# Side-chain edits in a nanobody against a TOBE domain-containing protein

The target was a TOBE domain-containing protein from Dehalobacterium formicoaceticum: MGTGKAENVFDAEIISEGDAKFALANGVKISVSTELEGRVKVSIAPEDIILSGGTFISSARNMLKGVVTDLKIGDRSVQVLLDIGIPLVVLITRQSLQDMNIQKGNELYAVFKTMAVKVIKP

The starting nanobody, numbered sequentially along its chain, was: QVQLVESGGGPVEAGGSLRLSCAASGRSDGGFLIAWFRQAPGKEREFLSVLLWLDGDTSIADSVKGRFTMSRDPAKITVYLQMNGLKPEDTAVYYCAAVPLIRLRHVDEPSSYTDWGQGTQVTVSS

Here is the predicted structure of the unmutated complex.
């Protein structure tokens, strides 16, 4: 419960599959680029997340399906609360909200690059 | 709404190359996918490739991977399909299509796309 600034910070454990690394946060596998091992925190800025109706691109490493649980409409922007198995906040413009007709209960994909995920020590 | 116009089709000998263009106009907010499809005589439209306009990321269908590549020129608001090693079975009408990202359902389904160009004919002779 902050001052209105939203952020996405989760406890996770680093796992490796071949050359790729993932952060496992409450059962959700998030592609990351890190030299860290073991228990970590991961952070994804709400403005670095794109919403999509489906899956599509080959270079976007994370495409995680979720359900919209809430919308917090501000003066210039909208916070979309998306349950992907963990509670994710996505920041969009008011114009995007209108264009996309986003509503509570919608199923959407959160799309963000591996490089957008910060991996930090507890 | 995105207006789409294909060009660059025509006759080509087997083994040859063509570059198709799709000029886009209308909305330019970057929240659109643009895809290439083709339709051979008597067949359904086949997905070939897709590009996210925002950053130019692409994906290519397995059937043409290694021969076809997709790209964009943001200054001309144009996407391209570079086709190399053409075969007679590549003969088809080639279409570009667009959809707002939020309305995408299945990227390889023609029904997912809201805007379509008129198509350009590619004819590959043996």
């Amino acid at each position: 419960m902050g001052t209105g600034k939203a952020e996405n910070v989760f406890d996770a454990e680093i796992i490796s599959e071949g050359d790729a690394k993932f952060a496992l946060a409450n059962g959700v596998k998030i592609s990351v680029s890190t030299e860290l091992e073991g228990r970590v925190k991961v952070s994804i800025a709400p403005e670095d997340i794109i919403l999509s109706g489906g899956t599509f691109i080959s270079s976007a490493r994370n495409m995680l399906k979720g359900v919209v649980t809430d919308l917090k409409i501000g003066d210039r922007s909208v916070q979309v609360l998306l349950d992907i198995g963990i509670p994710l906040v996505v920041l969009i413009t008011r114009q995007s909200l209108q264009d996309m007709n986003i509503q509570k209960g919608n199923e959407l994909y959160a799309v963000f690059k591996t490089m957008a995920v910060k991996v930090i020590k507890p | 709404q995105v207006q789409l116009v294909e060009s660059g089709g025509g006759p080509v000998e087997a083994g040859g190359s063509l570059r198709l263009s799709c000029a886009a106009s209308g909305r330019s907010d970057g929240g659109f996918l643009i895809a290439w499809f083709r339709q051979a005589p008597g067949k359904e439209r086949e997905f070939l490739s897709v590009l996210l306009w925002l950053d130019g990321d692409t994906s290519i269908a397995d059937s043409v991977k290694g021969r076809f590549t997709m790209s964009r020129d943001p200054a001309k608001i144009t996407v391209y399909l570079q086709m190399n090693g053409l075969k007679p079975e590549d003969t088809a009408v080639y279409y570009c299509a667009a959809v707002p990202l939020i309305r995408l359902r299945h990227v390889d389904e023609p029904s997912s796309y809201t805007d379509w160009g008129q198509g350009t004919q590619v004819t590959v002779s043996s």

All structures and effects described here were computed, not measured, and may not reflect real binding.

1. With D55Q and R103A, the binder was predicted to bind far more loosely than the template (the best design so far, here the starting one). Asp55 in CDR2 had formed a salt bridge with target Lys113, while Arg103 in CDR3 had only grazed target Asp99. The mutant could not be placed reliably. Losing the charge pair may have mattered, but the edits were not separated.

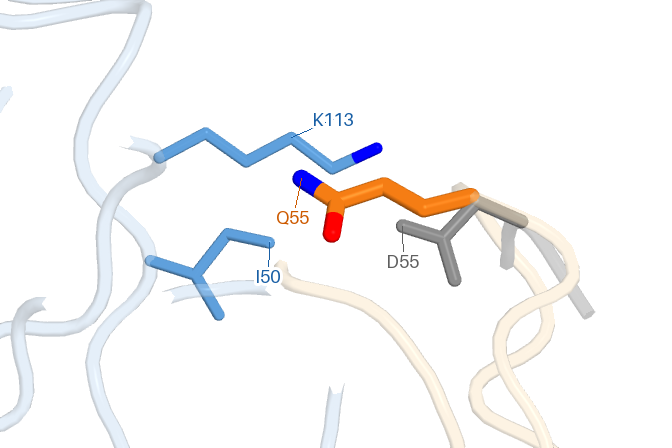
D55Q near target Ile50 and Lys113, with the old side chain gray, the new one orange and target residues blue. Only one of the repeated predictions is pictured each time, with dashes for its possible hydrogen bonds; the text goes by what most predictions agree on, which may be fewer bonds.

2. Once L104V was made in CDR3, the predicted interaction was undermined. Leu104 had rested against target Gly54, their backbones hydrogen-bonded, and the mutant had no dependable pose. Valine, shorter and branched close to the backbone, may have fitted this glycine loop less well.

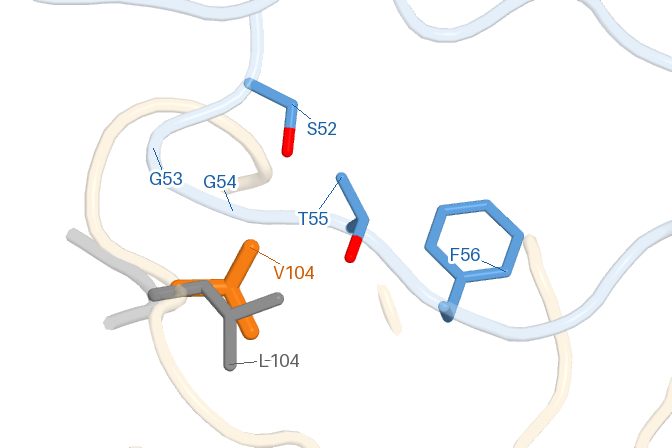
L104V beside target Gly53, Gly54 and Phe56.

3. The binder bearing D57N and L101Y was expected to stick far worse than the template. Asp57 in CDR2 had lacked a steady partner, whereas Leu101 in CDR3 had lain against target Ser52 and Phe56 and made a backbone hydrogen bond with Gly53. No clear binding mode emerged. Crowding by the tyrosine ring was a plausible but unproven cause.

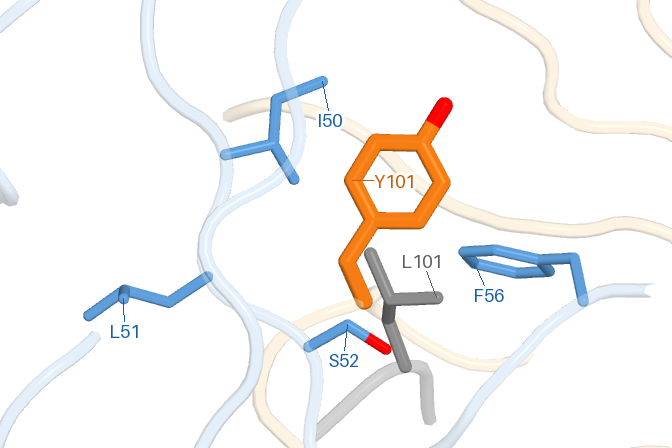
L101Y near target Ser52 and Phe56.

4. The L33W and L104Q mutant was judged far worse in predicted binding, and its position was uncertain. Leu33 in CDR1 had touched target Phe56, and Leu104 had covered target Gly54. Either the bulk of tryptophan or the polarity of glutamine could have disturbed these close contacts.

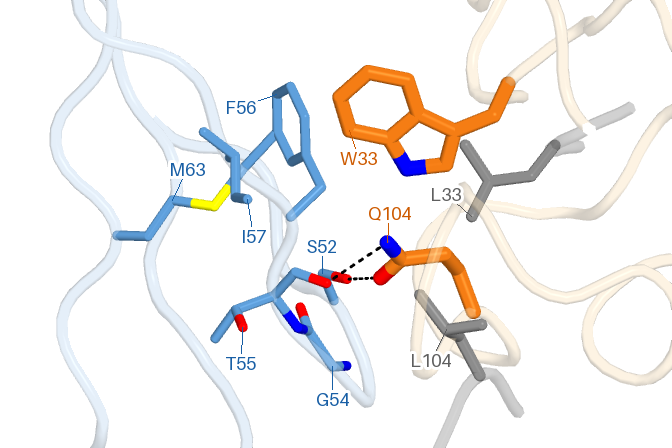
L33W and L104Q near target Gly54 and Phe56.

5. With D55Y and R105K, the binder was predicted to bind more tightly. Tyr55 gave up the salt bridge and instead lay against target Ala60 and Lys113, while CDR3 Lys105, like the arginine, only brushed target Gly54. The pose shifted, and binder Asp57 now met target Ser58 and hydrogen-bonded to the backbone of target Ser59. The salt bridge was thus dispensable, perhaps because a ring supplied broader contact. Both edits entered the template.

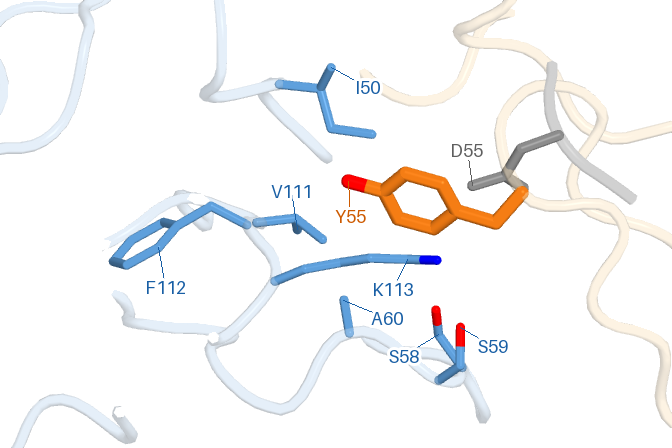
D55Y near target Ala60 and Lys113.

6. Once I102M and R103V were made in CDR3, the predicted interaction was roughly preserved. Met102 kept isoleucine's contacts with target Leu51, Met100 and Ile102, but lost target Leu108 and the backbone hydrogen bonds to Leu51 and Gly53. Val103 still touched target Met100, without arginine's hydrogen bond to the Asp99 backbone. Retained hydrophobic contact may have sufficed. The template was unchanged.

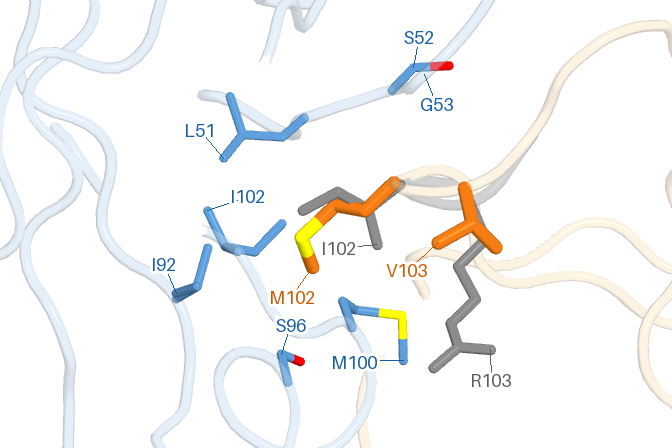
I102M and R103V near target Leu51, Met100 and Ile102.

7. The binder bearing D29L and L101Q was expected to stick far worse than the template. Asp29 in CDR1 had scarcely reached target Ser96, but Leu101 had contacted target Ile50, Ser52 and Phe56, its backbone bonded to Ser52 and Gly53. The mutant found no convincing pose, possibly because a polar amide suited this largely nonpolar site poorly.

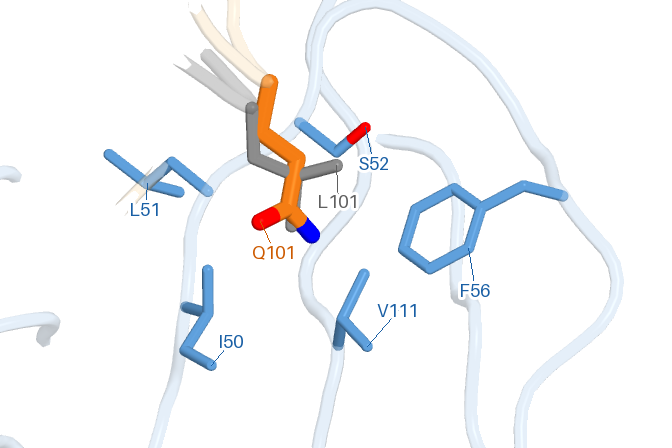
L101Q near target Ile50, Ser52 and Phe56.

8. The Y55Q and K105Y mutant was judged far worse in predicted binding and could not be positioned with confidence. It removed the ring lying on target Ala60 and Lys113 and added one where Lys105 had skimmed target Gly54. Lost packing or new crowding could have been responsible.

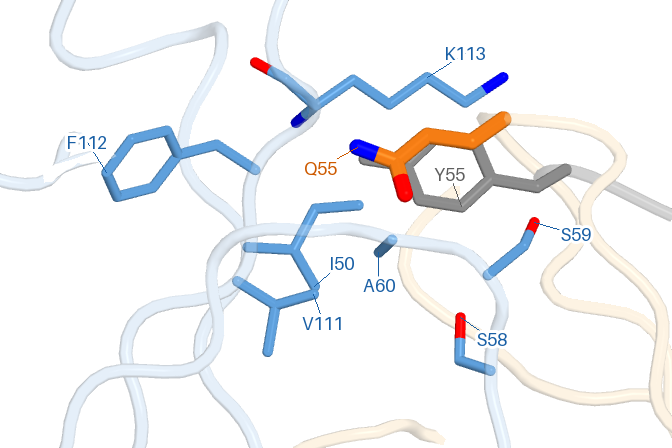
Y55Q near target Ala60 and Lys113.

9. With Y55T and R103E, the binder was predicted to bind far more loosely, with no reliable pose. Threonine was probably too short to replace tyrosine against target Ala60 and Lys113. Arg103 had touched target Met100 and bonded to the backbone of Asp99, an acidic residue that might have repelled glutamate.

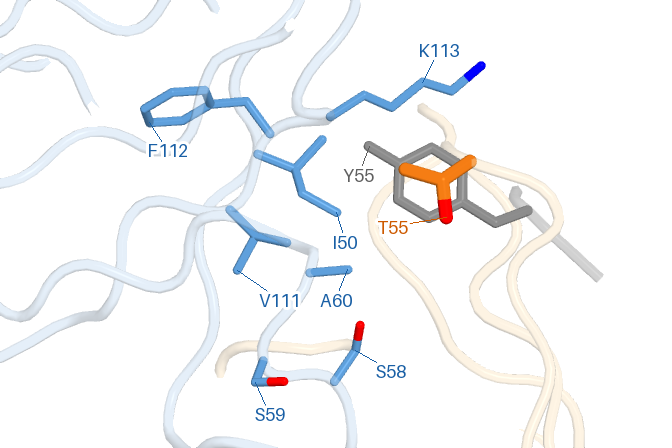
Y55T near target Ala60 and Lys113.

10. Once L52Q and L54F were made in CDR2, the predicted interaction was weakened. Gln52 still met target Phe56 and Phe54 still met target Ile50, as the leucines had. However, binder Leu101 lost its contact with target Ile50 and its backbone hydrogen bond to Ser52, suggesting that the edits had disturbed neighbouring CDR3.

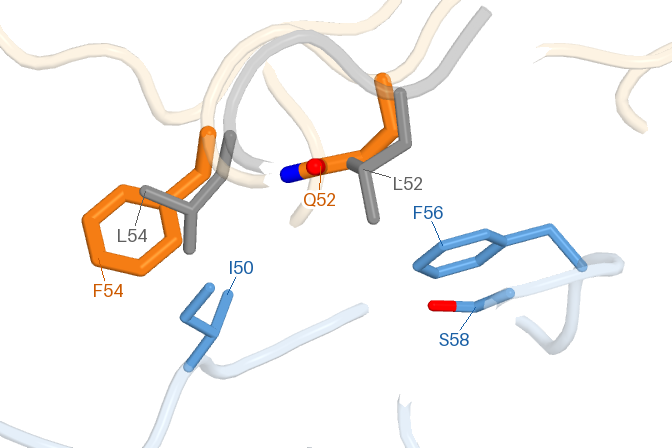
L52Q and L54F near target Ile50 and Phe56.

11. The binder bearing L52F alone was expected to stick far better than the template. Leucine had touched only target Phe56, whereas phenylalanine also reached Ile50. Binder Ser59 gained contact with target Ile57 and binder Val107 with target Phe56, although Leu101 lost target Ile50. The larger ring probably filled this hydrophobic patch more completely. The mutant became the template.

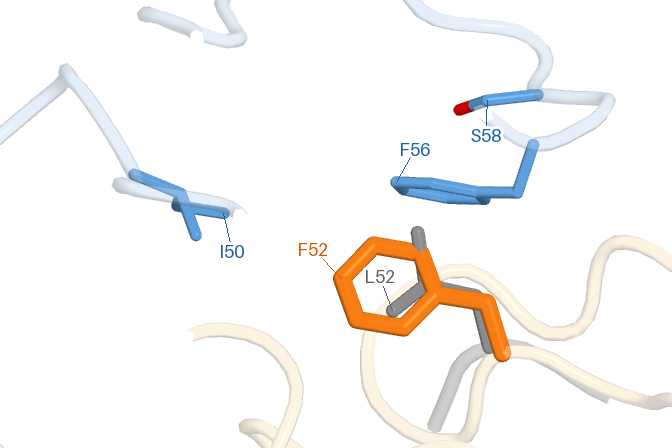
L52F near target Ile50 and Phe56.

12. The L54V mutant was judged worse in predicted binding. Valine still touched target Ile50, though its shorter side chain may have covered it less well. Binder Pro100 and Arg103 also stopped packing against target Asp99, but the contacts offered no clear explanation.

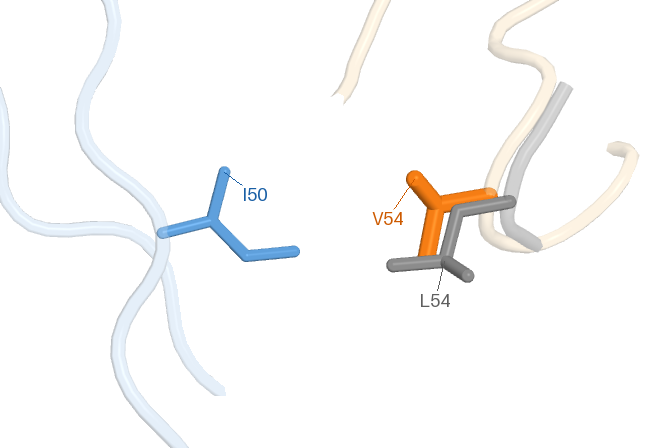
L54V beside target Ile50.

13. With G31R and I102M, the binder was predicted to bind more tightly. Gly31 in CDR1 had made no steady contact, whereas Arg31 lay against target Ile50. Met102 retained target Leu51, Met100 and Ile102 but lost Leu108 and the backbone bond to Gly53. Binder Pro100 gained target Met100, while it and Arg103 ceased packing on Asp99. Arginine's long aliphatic stem may have added useful contact, though neither edit was tested alone. Both were carried forward.

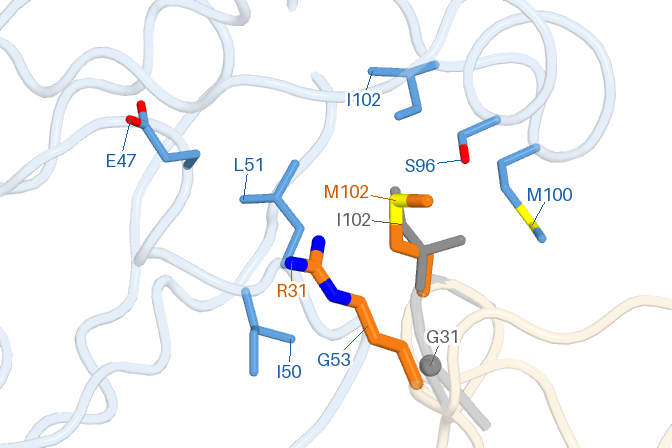
G31R and I102M near target Ile50, Leu51, Met100 and Ile102.

14. Once the reversion F52L was made, the predicted interaction was undermined. Leucine still touched target Phe56, but binder Leu33 no longer did, and a new hydrogen bond from Arg31 to the backbone of target Glu47 evidently did not compensate. The ring may have helped organize the packing around Phe56.

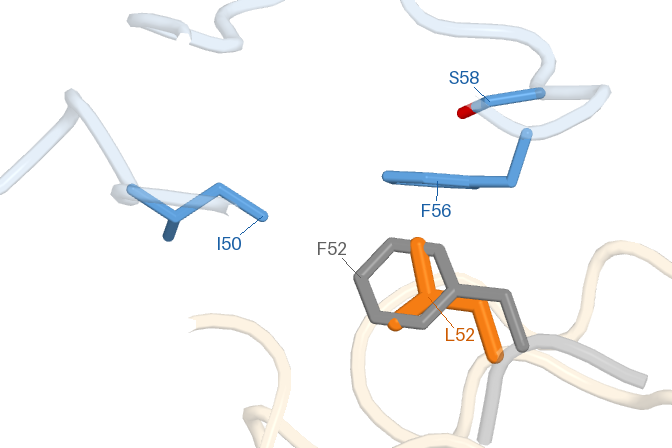
F52L near target Ile50 and Phe56.

15. The binder bearing D57Y and R103Y was expected to stick far worse than the template. Asp57 had hydrogen-bonded to target Ser58 and Ser59, including the latter's backbone; Tyr57 merely lay against them and Ile57. Tyr103 kept arginine's contacts with target Asp99 and Met100, and binder Phe52 regained contact with target Ile50. The lost hydrogen bonds were therefore the likelier cause, since a compact carboxylate suits serine hydroxyls and backbone amides.

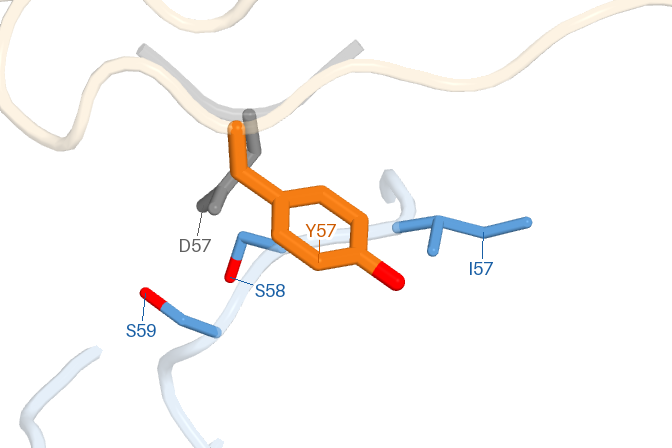
D57Y beside target Ile57, Ser58 and Ser59.

16. The Y55A and L104F mutant was judged far worse in predicted binding, and no trustworthy pose was found. Tyr55 had covered target Ile50 and Lys113, while Leu104 had fitted against target Gly54 and Phe56, backbone-bonded to the glycine. Alanine may have left a gap, and phenylalanine may have crowded the loop.

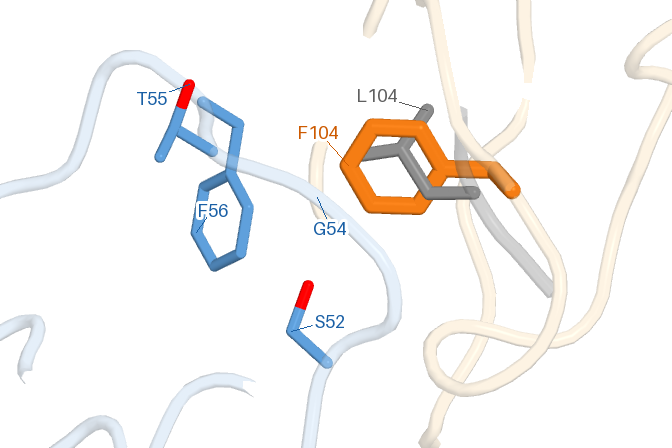
L104F beside target Gly54 and Phe56.

The best design came from mutant 13 and carried G31R, L52F, D55Y, I102M and R105K. It had a confidently modelled interface and was predicted to bind far better than the starting nanobody.

Its sequence was: QVQLVESGGGPVEAGGSLRLSCAASGRSDGRFLIAWFRQAPGKEREFLSVLFWLYGDTSIADSVKGRFTMSRDPAKITVYLQMNGLKPEDTAVYYCAAVPLMRLKHVDEPSSYTDWGQGTQVTVSS

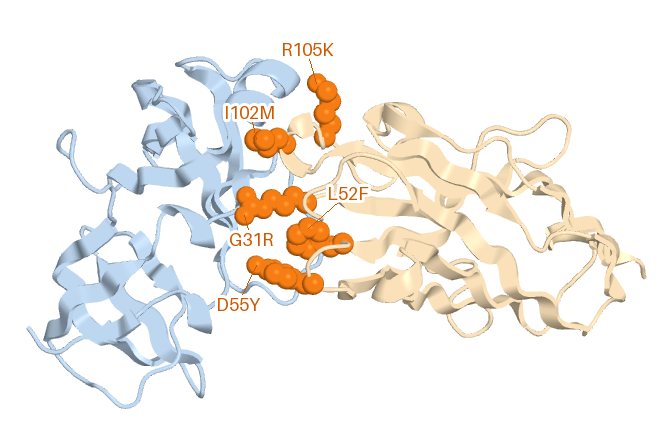
The final complex, with the target pale blue, the binder pale orange and side chains differing from the start as orange spheres.

Overall, the predictions favored hydrophobic cover for target Phe56, on a loop, and Ile50, on a strand. Binder Leu33, Phe52, Leu101, Leu104 and Val107 surrounded Phe56, while Arg31 and Tyr55 covered Ile50, the tyrosine also reaching Lys113. The aromatic ring at binder position 52 had the clearest support. Position 102 accepted isoleucine or methionine against target Leu51, Met100 and Ile102.

The favored polar contacts were backbone hydrogen bonds from binder Leu101 and Leu104 to target Ser52, Gly53 and Gly54, and those from a short, acidic Asp57 to target Ser58 and Ser59. Target Asp99, on a helix, formed a salt bridge with binder Arg27 and a backbone hydrogen bond with Arg103.

The predictions argued against shortening binder Leu54 or Leu104 to valine. With less certainty, because the edits came in pairs, they also disfavored small or amide side chains at 55, aromatic or amide replacements at 101 and 104, and tyrosine at 57.